The target was a thioredoxin-like fold domain-containing protein from Pelotomaculum.

Target sequence: MDIKVMGAGCAKCNKLEQMVMEVLADLNERVNVSHVRDFKEIASYGILRTPALIINGQVKLTGMVPPKEKLKEIITSEMTKRG

Starting antibody Fv, with heavy (HC) and light (LC) chains each numbered sequentially: VH: QVQLPESGPRLVKPSETLSLTCSVSGESISSEYSLWTWIRQHPGKGLEWIGNILGTGLTAYSPSLKTRLTISIDTSKNQFYLRLNSATAADTAVYYCAREASDTPEGPLDDLPIRVWGQGTTVTVSS VL: DIVMTQSPLSLPVTPGEPASISCRSSQSLLDDDILVDRDWYLQKPGQSPQLLIYLDSNRESGVPDRFSGSGSGTYFTLKISRVEAEDVGVYYCMQAFGETQTFGQGTKVEIK

All structures and binding outcomes described here were predicted from modeled complexes, not measured.

The first variant combined HC L112R and LC V36A, and was expected to leave affinity about unchanged. HC L112 had rested against target R49; the arginine hydrogen-bonded to the backbone of target L48 but brought a like charge close to R49. The small LC A36 lost target M64. These effects may have offset one another, and the starting design remained the running best.

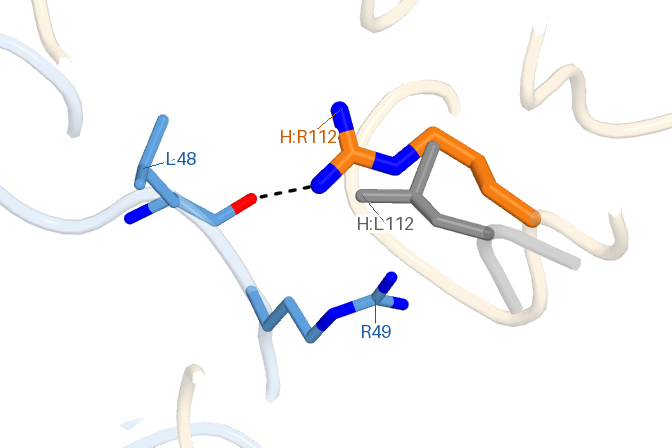
HC L112R beside target L48 and R49, with the old side chain in gray, the new one in orange and target residues in blue. Only one of the repeated predictions is pictured each time, with dashes for its possible hydrogen bonds; a bond that most other predictions lack is treated as absent in the text.

LC L29F with LC I34M was computed to be favorable. At LC 29, phenylalanine exchanged target M64 and K70 for P67. The flexible LC M34 kept the isoleucine's contacts with target P66 and P67 and also reached M64. Better coverage of this nonpolar patch may explain the gain, and the pair became the running best.

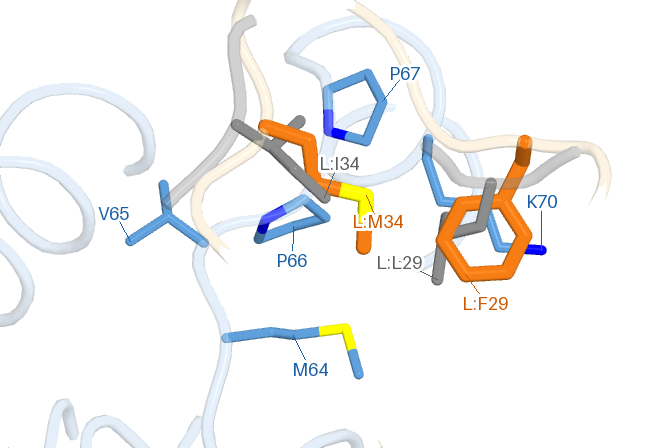
LC I34M and LC L29F with target M64, V65, P66, P67 and K70.

Together, HC L54F, A60I and E100Y were expected to reduce affinity. HC F54 added target L48 to its contact with F39, and HC I60 stayed against L48. However, HC Y100 gave up the salt bridge to target R49, and HC L58 came away from target G46, I47 and L48, possibly crowded by larger neighbors. None was kept.

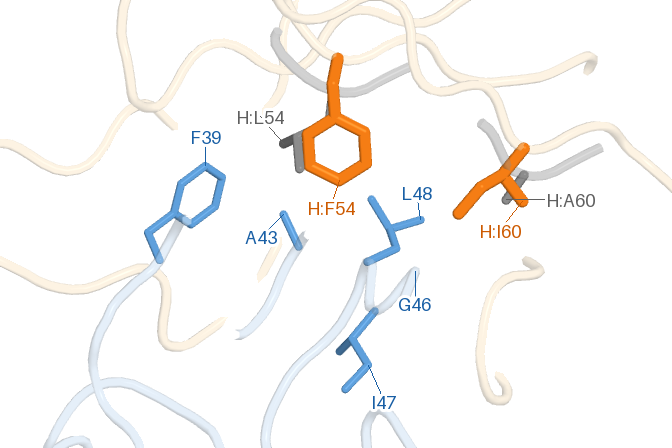
HC L54F and HC A60I with target F39, A43, G46, I47 and L48.

A variant carrying HC E32D, L54I and G107N was computed to be roughly neutral. The shorter HC D32 lost target F39, HC I54 shifted from F39 to target L48, and HC N107 found no stable partner. Elsewhere, HC D110 traded a hydrogen bond to target T50 for a salt bridge with target K12. The running best stood.

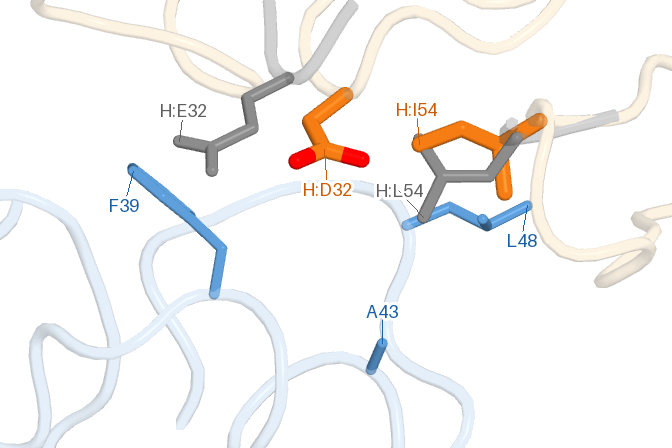
HC L54I and HC E32D near target F39, A43 and L48.

Pairing HC L109Y with LC D33W was computed to be unfavorable. HC L109, in CDR-H3, had nestled against target F39, L48 and T50, with a backbone hydrogen bond to T50; tyrosine only grazed T50. LC W33 met target P66 and P67 in place of a hydrogen bond to K15. A poor fit for the tyrosine plausibly outweighed this new packing, and both replacements were dropped.

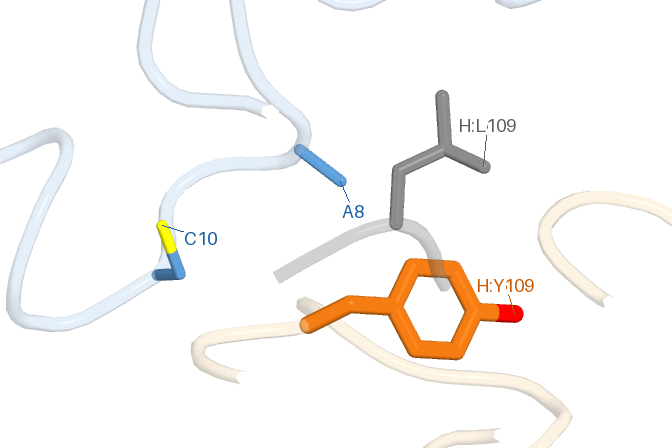
HC L109Y near target A8 and C10, with the old binder overlaid on the new pose.

Little change in affinity was expected from HC L54M, E100A and L112E, which were not retained. HC M54 moved from target F39 to L48, HC A100 lost the salt bridge to target R49, and HC E112 only brushed L48 and R49. HC L109 also lost its hold on target F39 and T50. The contacts did not explain why these losses were tolerated.

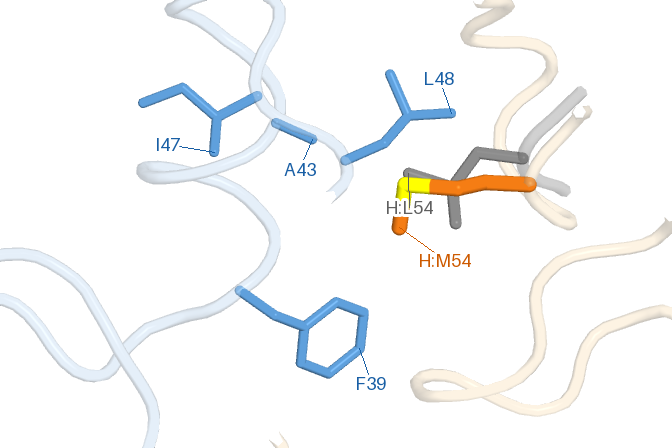
HC L54M with target F39, A43, I47 and L48.

LC D31S plus LC G98W was computed to be about neutral. The tryptophan in CDR-L3 spread over target K60, L61 and M64, where glycine had offered little, while LC S31 loosened from target P67. LC M34 lost target M64, and LC D37 lost its salt bridge to target R49, perhaps canceling the gain. The running best was unchanged.

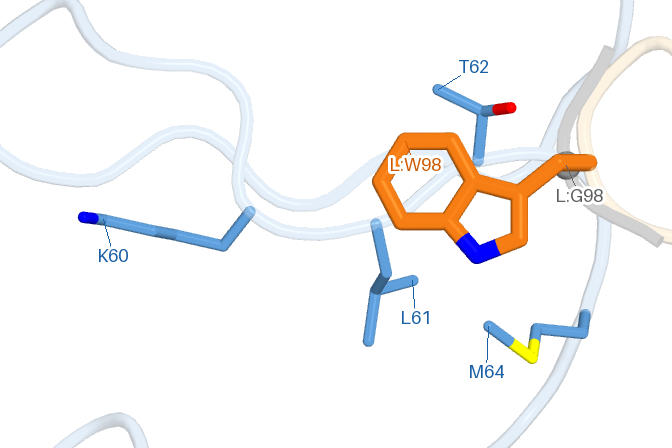
LC G98W with target K60, L61, T62 and M64.

HC L58V and HC D110V were expected to enhance affinity. HC V58, in CDR-H2, kept target A43, G46 and L48 while releasing I47. HC V110 stayed against target C10 but no longer touched or hydrogen-bonded to T50. No new contact explained the gain, although valine may be less costly to bury than a charged aspartate. Both entered the running best.

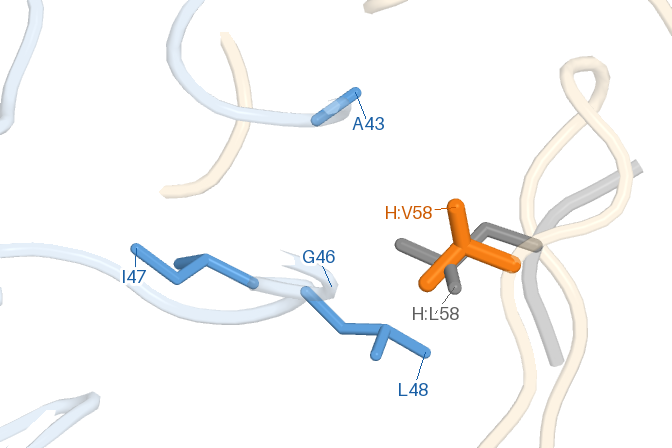
HC L58V with target A43, G46, I47 and L48.

The combination of HC L35Y, V110L and D111L was computed to be strongly unfavorable and was discarded. Previously, HC L35 had touched target L48, HC V110 had touched target C10, and HC D111 had formed a salt bridge with target K12. The variant could not be placed reliably on the target, so added bulk and the lost charge were only possible causes.

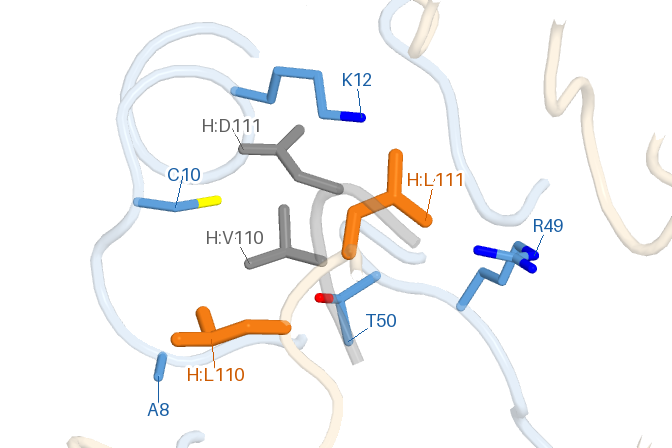
HC V110L and HC D111L with target A8, C10, K12, R49 and T50.

HC L35I with LC G98T was expected to reduce affinity sharply. HC I35 kept target L48 and added R49, and LC T98 gained a backbone hydrogen bond to target T62. Meanwhile, HC L112 and LC Q101 stopped packing against R49. Disturbance around that arginine may have mattered, but the contacts hardly explained so large a drop. Neither replacement was kept.

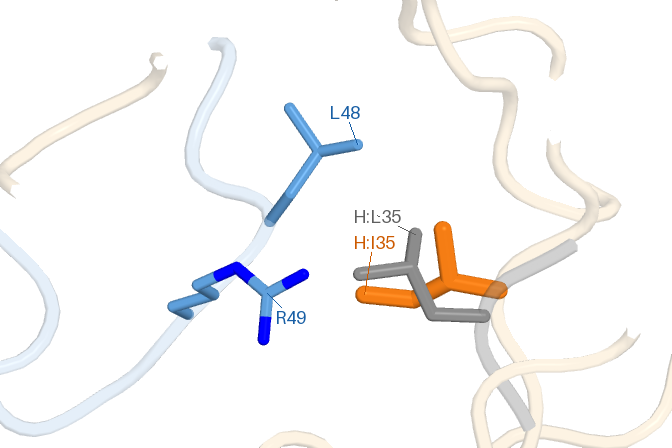
HC L35I beside target L48 and R49.

A variant with HC E106D, HC L109Y and LC M34I was computed to be unfavorable and was set aside. HC 106 remained peripheral. HC Y109 touched target F39 and T50 but lost L48 and the hydrogen bonds to T50, again suggesting that the ring fitted less well than leucine. The return to LC I34 also gave up that position's contact with target M64.

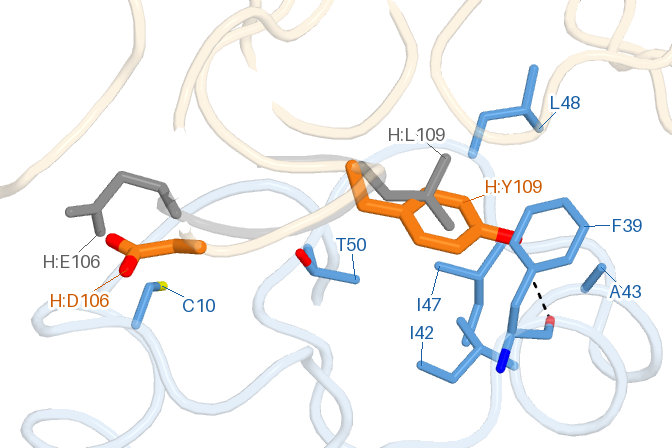
HC L109Y and HC E106D with target C10, F39, I42, A43, I47, L48 and T50.

For HC L109V with LC E99K, a large reduction in affinity was expected. Valine, apparently too short, kept none of the leucine's contacts. LC E99 had hydrogen-bonded to target T62 and the backbone of L48 and R49, whereas lysine merely skimmed target G46 and T62. Either loss could have dominated, and the running best stayed in place.

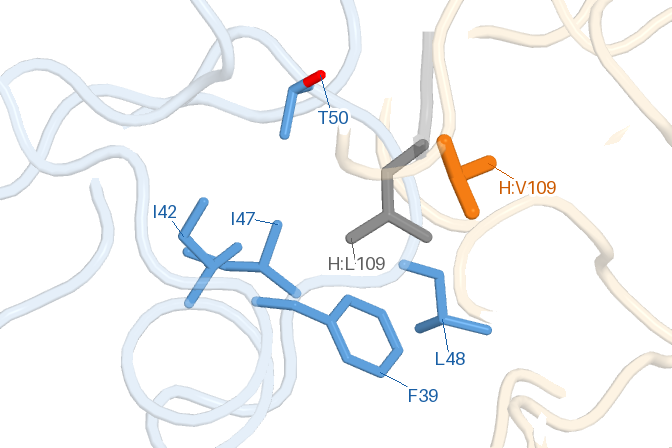
HC L109V with target F39, I42, I47, L48 and T50.

HC L54W, LC D31E and LC L55D were together computed to be strongly unfavorable. HC W54 added target F39 and a hydrogen bond to the backbone of L48, and LC D55 formed a salt bridge with target K12. Yet LC E31 lost target P67, and HC L109 shifted from target L48 to I42. The bulky indole may have disturbed the local fit. All three were dropped.

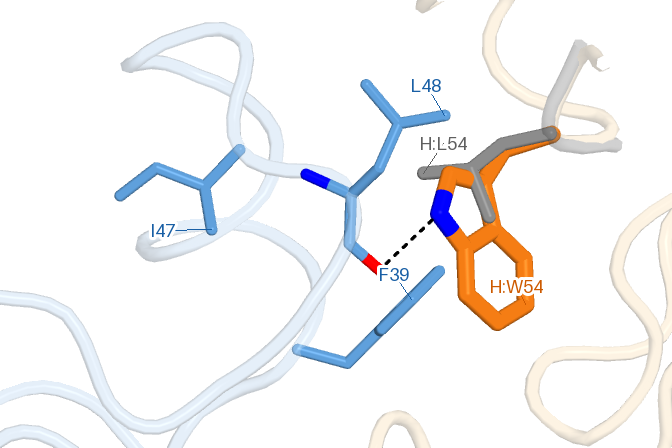
HC L54W with target F39, I47 and L48.

Combining HC L35I and HC L54F was expected to reduce affinity. HC I35 still met target L48, and HC F54 extended from L48 to target F39 and A43. Around them, HC T56, A60 and L109 lost packing against target F39, L48 and T50, respectively. An aromatic at HC 54 again seemed to gain contacts at its neighbors' expense, and the pair was not retained.

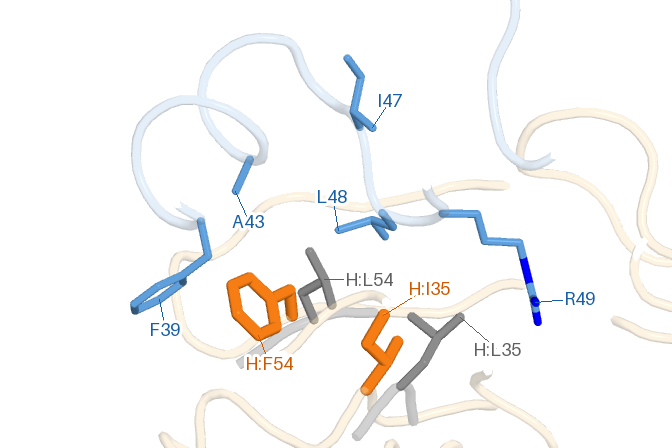
HC L54F and HC L35I with target F39, A43, I47, L48 and R49.

LC F29L, L35E and E99Q were computed to be favorable as a set. LC E35 exchanged packing against target K12 for a salt bridge with K15, while preserving the backbone hydrogen bond to target V65. LC Q99 stayed against target T62 but replaced the glutamate's hydrogen bonds with one to the backbone of target G46. The restored LC L29 left target P67 and scarcely reached K70. The new charge pair may have helped, and all three entered the running best.

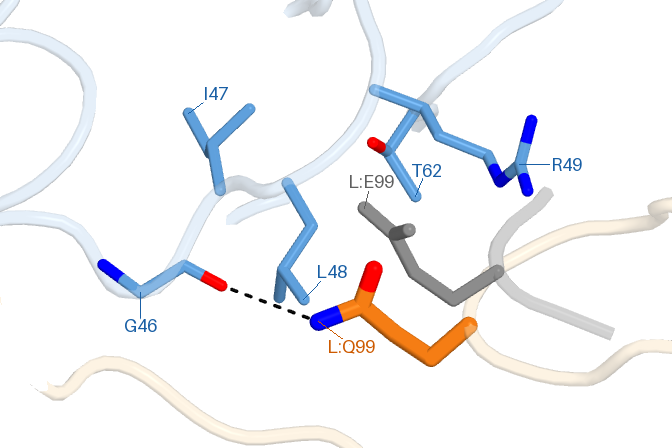
LC E99Q with target G46, I47, L48, R49 and T62.

That variant was the best overall and was expected to enhance affinity greatly over the start. It carried HC L58V and D110V with LC I34M, L35E and E99Q, and its interface was modeled with confidence.

Final design: VH: QVQLPESGPRLVKPSETLSLTCSVSGESISSEYSLWTWIRQHPGKGLEWIGNILGTGVTAYSPSLKTRLTISIDTSKNQFYLRLNSATAADTAVYYCAREASDTPEGPLVDLPIRVWGQGTTVTVSS VL: DIVMTQSPLSLPVTPGEPASISCRSSQSLLDDDMEVDRDWYLQKPGQSPQLLIYLDSNRESGVPDRFSGSGSGTYFTLKISRVEAEDVGVYYCMQAFGQTQTFGQGTKVEIK

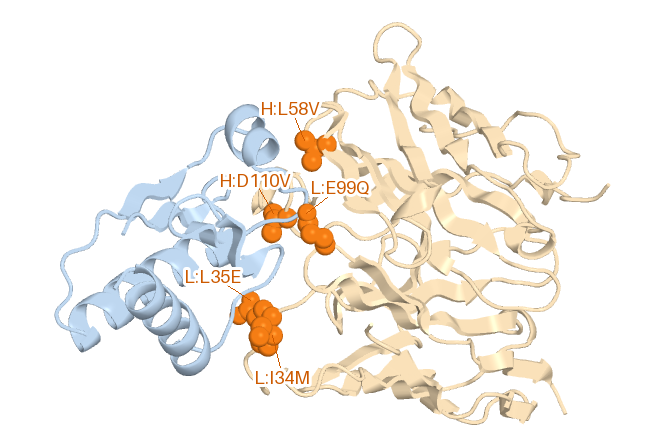
The final complex, with the target in pale blue, the binder in pale orange and side chains that differ from the start as orange spheres.

Because every variant combined replacements, the preferences of single positions remained inferences. Around target F39, L48 and T50, the predictions favored aliphatic side chains of moderate size: leucine at HC 35, 54 and 109, with HC 109 also bonding through its backbone to T50, and valine at HC 58. They favored valine at HC 110 against target C10 and methionine at LC 34 across target M64, P66 and P67, with LC F97 also covering M64.

At the target's basic residues, the favored design placed acids: HC D111 at K12, LC E35 at K15, and HC E100 and LC D37 at R49, although either bridge to R49 could be lost in a neutral variant. Glutamines at LC 99 and 101 supplied hydrogen bonds to target G46 and R49, respectively.

The predictions disfavored variants with aromatics at HC 54, tyrosine or valine at HC 109, isoleucine or tyrosine at HC 35, leucine at HC 111 or lysine at LC 99. Overall, they favored snug nonpolar packing and complementary charges over extra bulk, even when that bulk made new contacts.